A Nanobody Against a Bacterial YcfA-like Protein, Read Mutation by Mutation

The target is a YcfA-like protein from bacteria, and the binder is a nanobody that grips it with three loops (CDR1, CDR2 and CDR3). The site poses a mixed chemical problem. Positively charged side chains stand beside greasy ones, a helix ends in small residues that leave little to hold, and a neighboring strand exposes its backbone. A binder has to answer charge with charge, cover the greasy patches, and still satisfy polar groups. All structures and binding outcomes here came from computation; none was measured in a laboratory.

Target sequence: MHPNKHIRAAIKYAVSMGWRVKQPASHAYCRLLCSHGHRLCKFSVWSTPRNPEDHARDIVRRVNQCPGGLPDDA

Starting nanobody sequence: DVQLVESGGGLVQPGGSLRLSCAASGRTDDIVLSGWFRQAPGKAREFVVAITNRGITHDAVSLEGRFTISRDNAKNTVYLQINSLRPEDTAVYYCASGDPTDYFDFDGPGGYDYWGQGTLVTVSS

The two are predicted to dock like this:
């Protein structure tokens, strides 16, 4: 699990909203992907971000921007 | 710490419908993910459908929407509605749940910490 409590909570929120937790290709802690394959619904979670609370808010914001099961017609 | 008990399996006719139930007990407050898998004789266990604690659902594309998951939070129970049953749906159906803390995808077993003993669905003519 991630060492920061705010980032742990944000990852759990992402999972509750249907996101997958993937092994990173680089130096990140993990990569979050929605289950619908949307190009923009991806987020790299850092192990030691400079501001963990901002990083956690960024995760939540990206998850909330996902259109879910709706087609991308915008 | 969590016990899952499936029910509702049995013998059904082709084209029929069946609803399976999965009652959860124990330390259920941290369950984020619930799902159904099935295993036909001689085959590997197969993902069917999943639902999160916020109601987001995932289903196997190959099952063409015939399988619908739902949950009743007051009863700590997850349901699987199976419509238009076919002989190839004959399998033991397993309920699974978890709070994934590592890498996972919904259609793999890695996000599911707890498993029921299974309920048999047999589709015959």

Residues are numbered sequentially along each chain, not by an antibody scheme. In the starting model, CDR1 and CDR2 lay along the target's helix from K12 to G18, while CDR3 reached the strands around R20 to K22 and Y29 to C30. Each trial below was built on the best design so far, meaning the one with the best predicted binding.

Trial 1. The mutation was T101I, in CDR3. T101 made only slight contact with the target's M1. Relative to the best design so far, T101I probably bound worse, so it was not kept. I101 had no steady contact with the target. Nearby, the binder's P100 lost V15 and F106 lost G18 and W19; those lost nonpolar contacts may account for the result.

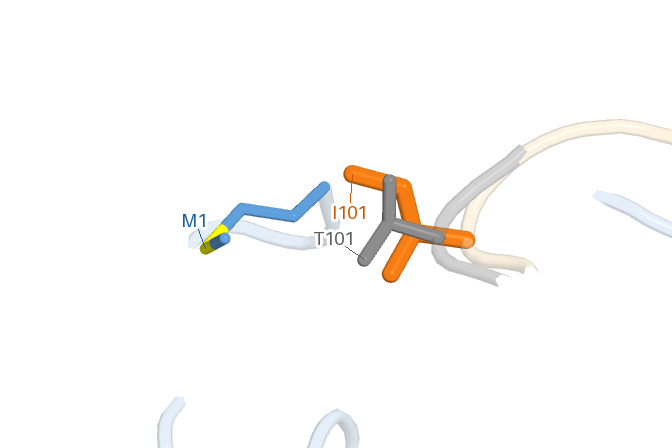
Close-up of T101I near the target's M1, with the old side chain in gray, the new one in orange and the target in blue. In every panel, a dashed line is a polar contact in that particular model; the description keeps to bonds found in a majority of the models.

Trial 2. The mutations were R54T in CDR2 and F104Y in CDR3. R54 lay against the target's Y13, S16 and M17 and hydrogen-bonded to S16; F104 covered V15 and V21 and shared a backbone hydrogen bond with V21. The computed verdict on the pair was strongly destabilizing for binding, and it was dropped. The model gave no reliable placement, so there were no new contacts to read. T54 is shorter and uncharged, which may have cost the grip on the helix, but the pair cannot be separated.

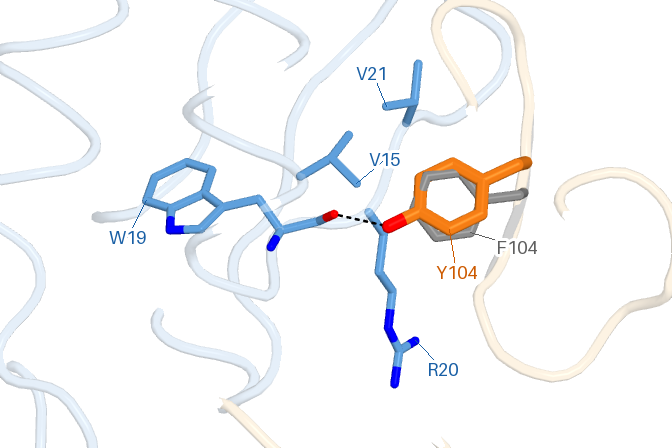
Close-up of F104Y with the target's V15, W19, R20 and V21.

Trial 3. The mutation was D105S, in CDR3. D105 formed a salt bridge with the target's R20. Introduced into this binder, D105S was a predicted setback for binding, and D105 stayed. S105 only grazed R20. Serine is polar but uncharged, so it probably could not replace the attraction between opposite charges.

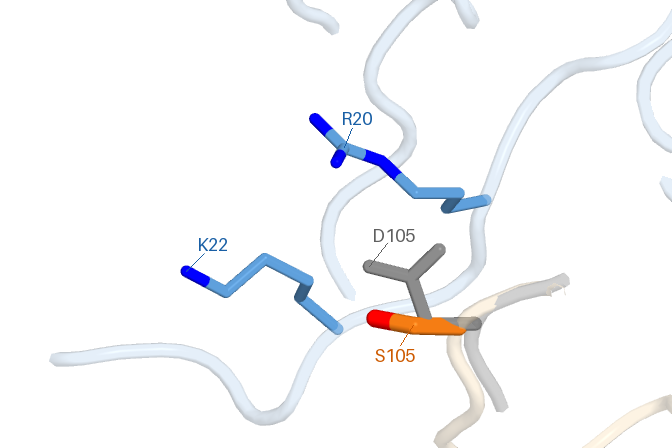
Close-up of D105S with the target's R20 and K22.

Trial 4. The mutations were T52I in CDR2 and P100T in CDR3. T52 hydrogen-bonded to the backbone of the target's S16 and rested against that residue; P100 sat against V15. Introducing the pair was predicted to lower binding to the target by a large margin, and neither was carried forward. The complex could not be modelled dependably. Isoleucine has no hydroxyl with which to keep the bond to S16, a plausible part of the loss, though P100T may have contributed.

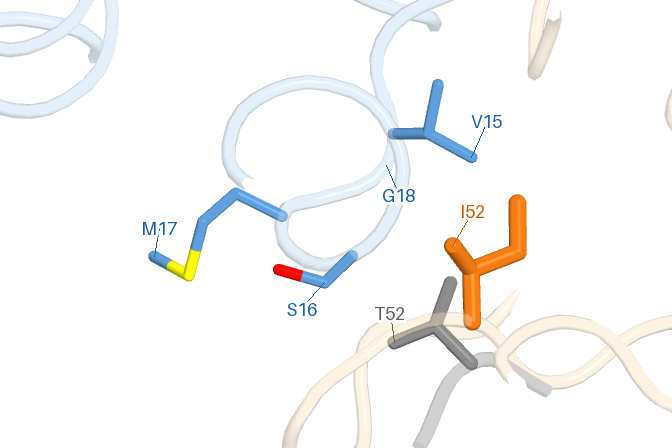
Close-up of T52I, laid onto the earlier design's pose, with the target's V15, S16, M17 and G18.

Trial 5. The mutation was P100W, in CDR3. P100 sat against the target's V15. With P100W included, the binder was predicted to underperform the best design so far, which stayed unchanged. W100 reached M1, R8 and I11 instead of V15, and the binder's D107 gained a salt bridge with R20. However, D99 lost its salt bridge with K12, and Y103 lost V21. Tryptophan's bulk may have disturbed these neighbors.

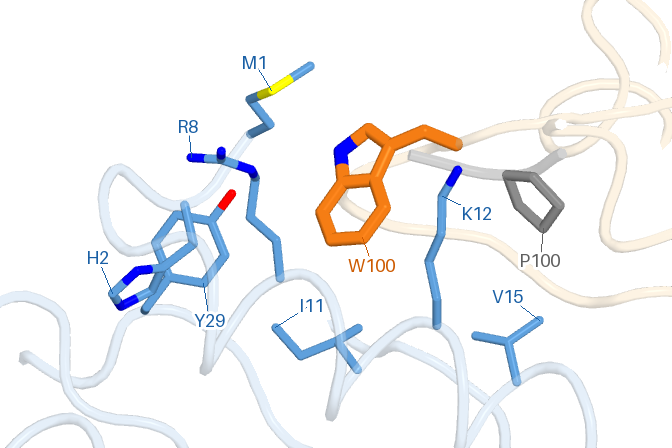
Close-up of P100W with the target's M1, H2, R8, I11, K12, V15 and Y29.

Trial 6. The mutations were Y103L and F104Y, both in CDR3. Y103 covered the target's V21, K22, Q23, P24 and C30 and hydrogen-bonded to the backbone of Y29; F104 covered V15 and V21 and paired with V21 through the backbone. Model output for the pair was impaired binding to the target, and both were discarded. L103 kept only K22 and Q23, while Y104 held its old contacts and added R20. The binder's D30 also lost its salt bridge with K12, and F106 lost G18 and W19. Leucine cannot make the hydrogen bond that tyrosine made, which may be part of the cost.

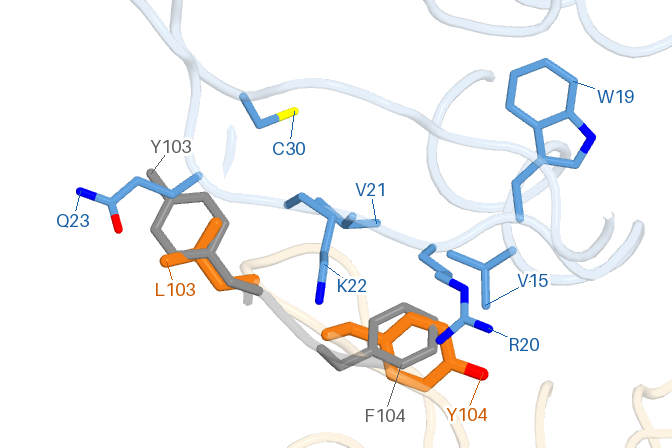
Close-up of Y103L and F104Y with the target's V15, W19, R20, V21, K22, Q23 and C30.

Trial 7. The mutations were V32P in CDR1 and T101V in CDR3. V32 nestled against the target's K12, V15 and S16; T101 made slight contact with M1. Relative to the best design so far, the pair probably bound far worse, and it was set aside. No trustworthy pose emerged. Proline is more rigid than valine and may not have suited the CDR1 loop, but the trial does not isolate it.

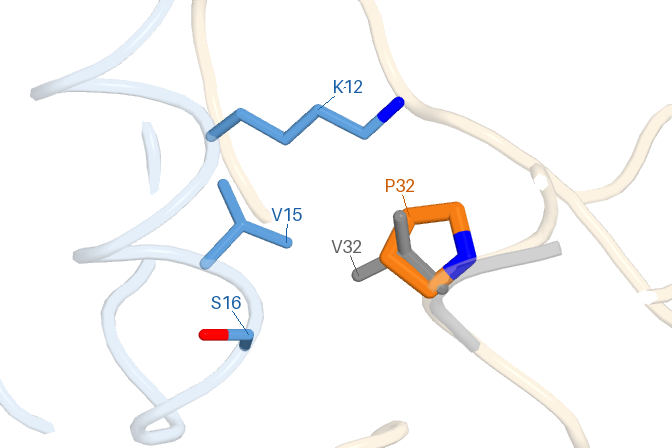
Close-up of V32P, laid onto the earlier design's pose, with the target's K12, V15 and S16.

Trial 8. The mutations were T52V and R54P, both in CDR2. T52 hydrogen-bonded to the backbone of the target's S16, and R54 contacted Y13, S16 and M17, with a hydrogen bond to S16. The predicted verdict was heavily destabilizing for binding, so both original residues remained. The model offered no dependable interface. Neither valine nor proline has a side chain able to hydrogen-bond, so both polar links to S16 were probably forfeited.

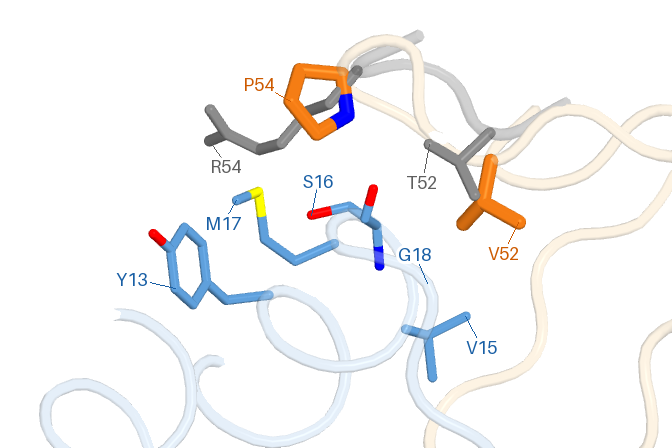
Close-up of T52V and R54P, laid onto the earlier design's pose, with the target's Y13, V15, S16, M17 and G18.

Trial 9. The mutations were T52L and H58T, both in CDR2. T52 held the backbone of the target's S16 by a hydrogen bond, and H58 rested on G18. Introduced into this binder, the pair was a large predicted setback for binding, and it went no further. The binding arrangement was left unresolved. Leucine is larger than threonine and has no hydroxyl, which may explain some of the loss; the share due to H58T is unknown.

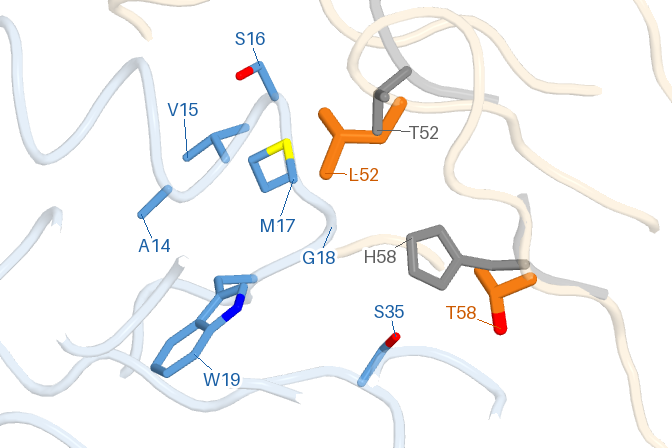
Close-up of T52L and H58T, laid onto the earlier design's pose, with the target's A14, V15, S16, M17, G18, W19 and S35.

Trial 10. The mutation was P100A, in CDR3. P100 sat against the target's V15. Introducing P100A was predicted to raise binding to the target, and it became part of the best design so far. A100 touched both K12 and V15, and the binder's T101 now contacted M1. Yet D30 and D99 lost their salt bridges with K12, and V32 lost its contact there. The contacts alone do not explain the gain; alanine's small size may simply have suited this spot.

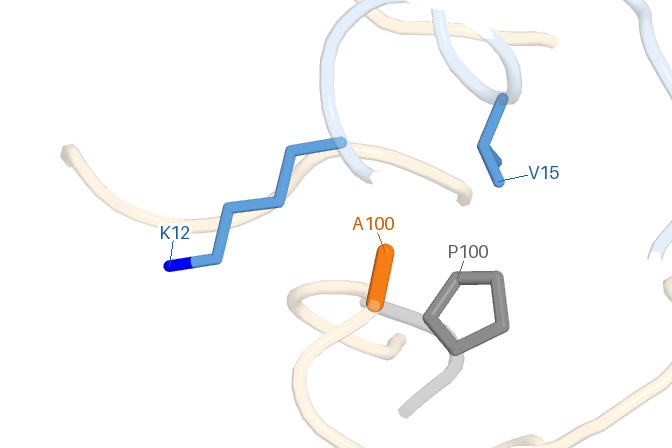
Close-up of P100A with the target's K12 and V15.

Trial 11. The mutation was R54L, in CDR2, now alongside A100. R54 contacted the target's Y13, S16 and M17 and hydrogen-bonded to S16. With R54L included, the binder was predicted to underperform the best design so far by a wide margin, and R54 was retained. The model could not place the variant reliably. Leucine is greasy but cannot hydrogen-bond, which suggests that R54's polar end mattered.

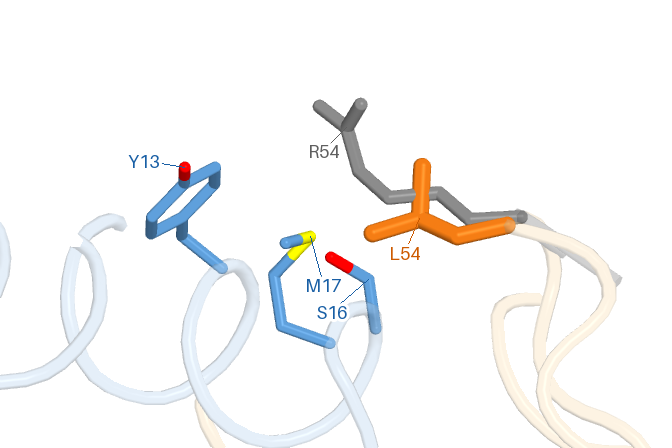
Close-up of R54L, laid onto the earlier design's pose, with the target's Y13, S16 and M17.

Trial 12. The mutation was T52V, in CDR2, this time alone. T52 hydrogen-bonded to the backbone of the target's S16 and rested against it. Model output for T52V was severely impaired binding to the target, and it was rejected. No credible pose was found. Valine is close to threonine in size but lacks the hydroxyl, so the lost hydrogen bond is the likeliest reason.

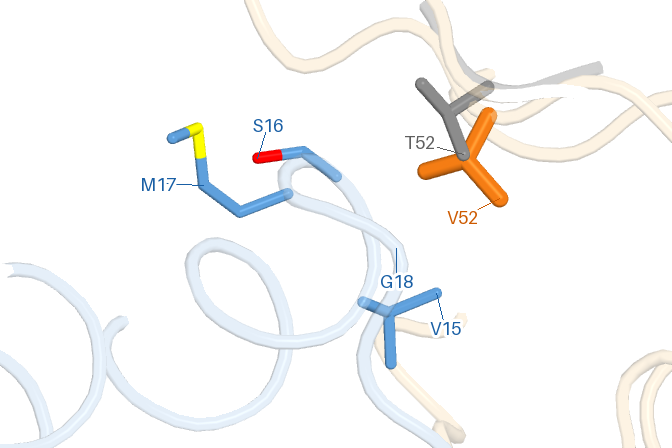
Close-up of T52V, laid onto the earlier design's pose, with the target's V15, S16, M17 and G18.

Trial 13. The mutation was D105S, in CDR3, retested alongside A100. D105 now formed salt bridges with both R20 and K22 of the target. Relative to the best design so far, D105S probably bound far worse, and D105 was kept. The model lost its hold on the complex. Removing a negative charge that faced two positive ones is the probable cause.

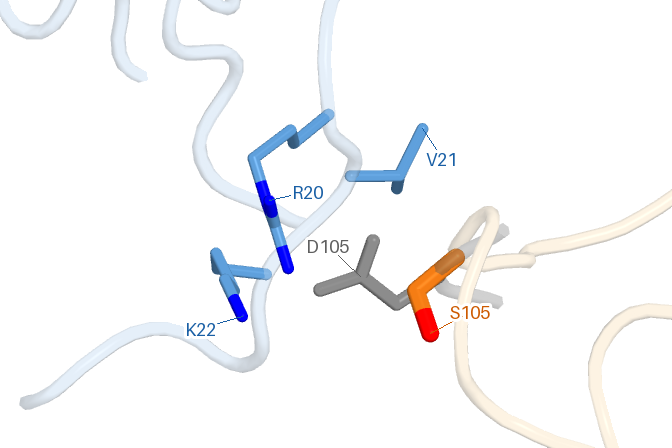
Close-up of D105S, laid onto the earlier design's pose, with the target's R20, V21 and K22.

Trial 14. The mutations were T101F and Y103R, both in CDR3. T101 contacted the target's M1, and Y103 covered Q23 and C30. The computed verdict was strongly destabilizing for binding, and neither mutation was adopted. The new contacts could not be established. Y103R put a positive charge near a site already rich in them, a possible problem, but the two changes were not tested apart.

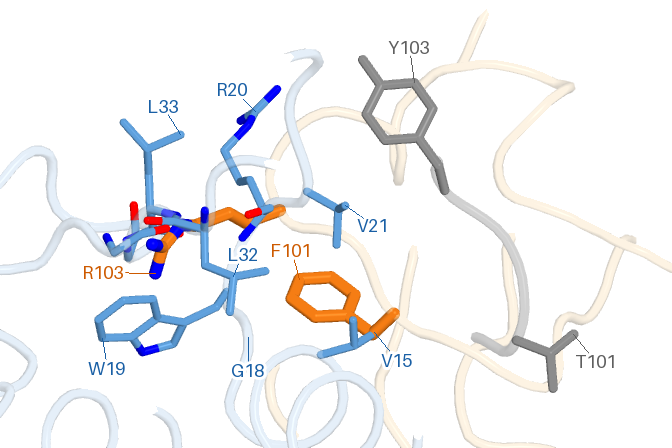
Close-up of T101F and Y103R, laid onto the earlier design's pose, with the target's V15, G18, W19, R20, V21, L32, L33, C34 and F43.

Trial 15. The mutations were N53S in CDR2 and Y103K in CDR3. N53 just brushed the target's S16, and Y103 covered Q23 and C30. Introduced into this binder, the pair was a predicted improvement for binding, and both joined the best design so far. S53 still only brushed S16. K103 hydrogen-bonded to the backbone of Y29, lay against Y29, and used its own backbone to bond Q23. D30 regained its salt bridge with K12, though A100 lost K12 and V15. The polar contacts of K103 may have helped, but the pair shares the credit.

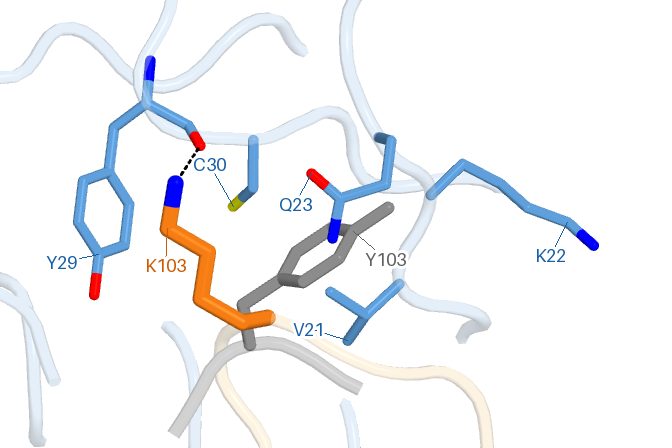
Close-up of Y103K with the target's V21, K22, Q23, Y29 and C30.

Trial 16. The mutations were T101F and F106V, both in CDR3. T101 lightly touched the target's V15 and V21, and F106 lay against R20. Introducing the pair was predicted to raise binding to the target, and both were carried forward. F101 settled on V15, V106 kept R20, and the binder's L33 gained V15. A large aromatic ring probably covered greasy V15 better than threonine did, though the effect of F106V was not isolated.

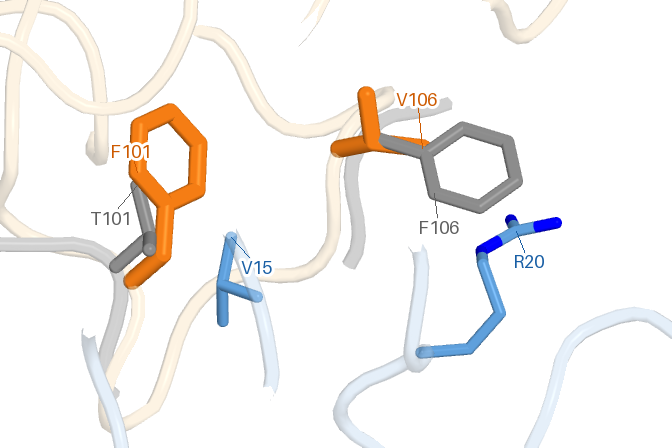
Close-up of T101F and F106V with the target's V15 and R20.

Trial 17. The mutations were D30W in CDR1 and D99Y in CDR3. D30 held the target's K12 through a salt bridge and a backbone hydrogen bond; D99 made slight contact with K12. With this pair included, the binder was predicted to fall far behind the best design so far, and it was left out. The model settled on no reliable arrangement. Both mutations removed negative charge near K12, which probably hurt, although the trial cannot divide the blame.

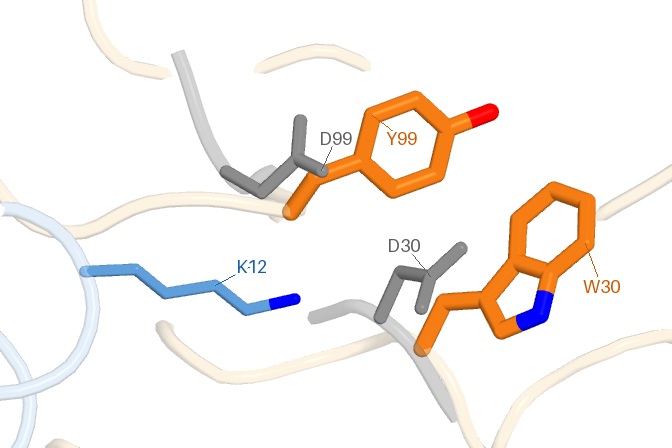
Close-up of D30W and D99Y, laid onto the earlier design's pose, with the target's K12.

Trial 18. The mutations were D102H and F104L, both in CDR3. D102 contacted the target's M1, I11 and Y29 and hydrogen-bonded to Y29 and to the backbone of H2; F104 only skimmed V21. Model output for the pair was greatly impaired binding to the target, and neither was kept. The interface could not be modelled with assurance. D102 had more to lose than F104, so D102H is the likelier culprit, but this remains unproven.

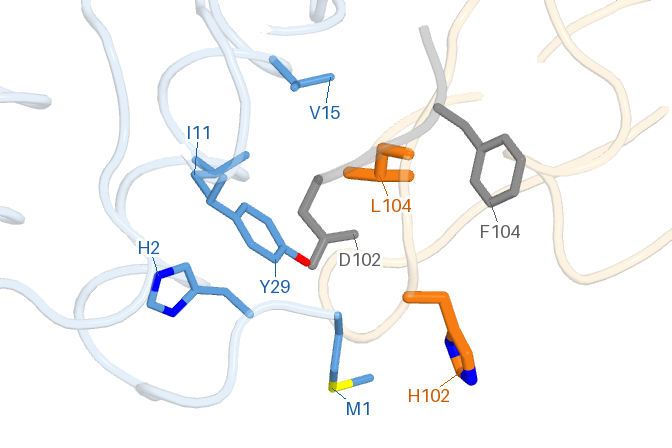
Close-up of D102H and F104L, laid onto the earlier design's pose, with the target's M1, H2, I11, V15 and Y29.

Trial 19. The mutation was I56E, in CDR2. I56 rested on the target's M17 and G18. Relative to the best design so far, I56E probably bound far worse, and I56 stayed. No dependable pose resulted. Glutamate places a charge where a greasy side chain had met M17, a poor match in polarity.

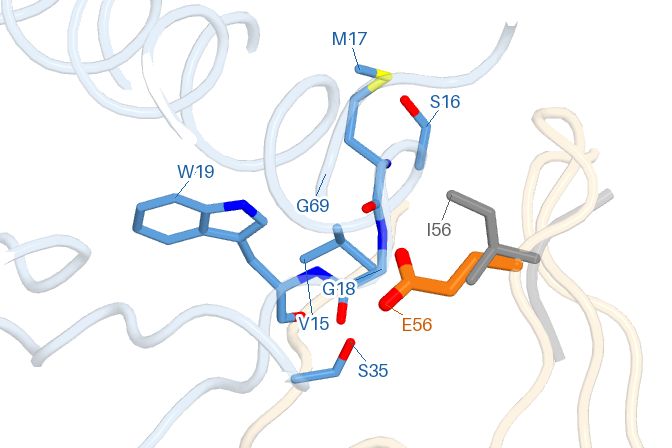
Close-up of I56E, laid onto the earlier design's pose, with the target's V15, S16, M17, G18, W19, S35 and G69.

The overall best was therefore the design from trial 16, carrying N53S, P100A, T101F, Y103K and F106V. It was predicted to bind far better than the starting nanobody, with an interface modelled confidently.

Final nanobody sequence: DVQLVESGGGLVQPGGSLRLSCAASGRTDDIVLSGWFRQAPGKAREFVVAITSRGITHDAVSLEGRFTISRDNAKNTVYLQINSLRPEDTAVYYCASGDAFDKFDVDGPGGYDYWGQGTLVTVSS

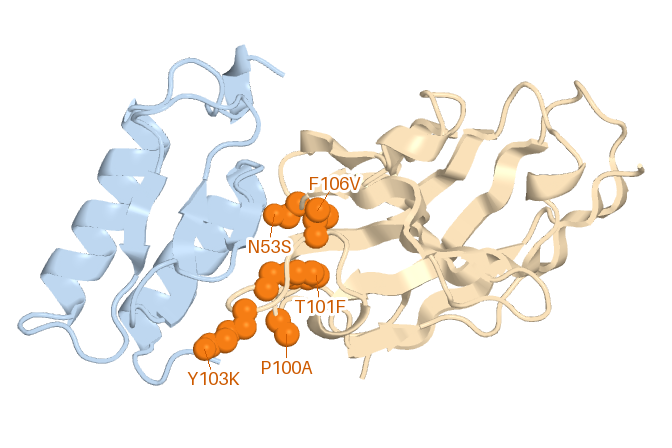
The whole final complex, with the target in pale blue, the binder in pale orange and the side chains that differ from the start as orange spheres.

What this target wants from a binder, as far as the predictions favor anything, begins with CDR2 on the helix. Position 52 favored threonine, small and able to hydrogen-bond to the backbone of S16; every greasy replacement fared far worse, including valine alone. Position 54 favored arginine, whose long polar side chain spans Y13, S16 and M17; leucine alone failed badly. Position 56 favored a greasy residue against M17 and G18, and a negative charge there is best avoided.

The positive residues call for acids. D105, facing R20 and K22, had the clearest support, since serine lowered predicted binding twice. D30 near K12 and D102 near Y29 also seem worth keeping, but they were tested only in pairs. In CDR1, V32 covers K12, V15 and S16, and the case against proline there is similarly tentative.

Elsewhere in CDR3, position 100 favored small alanine over proline, while bulky tryptophan did worse. Phenylalanine at 101 suited V15 in the final setting, yet it also appeared in a failed pair, so its neighbors may matter. Lysine at 103 did well beside N53S, whereas arginine failed beside T101F, so positive charge alone is no guarantee. Valine at 106 was acceptable in its pair, and position 104 remains unresolved. Overall, the predictions favor keeping the polar anchors and acids in place, and adding greasy surface only where the target is greasy too.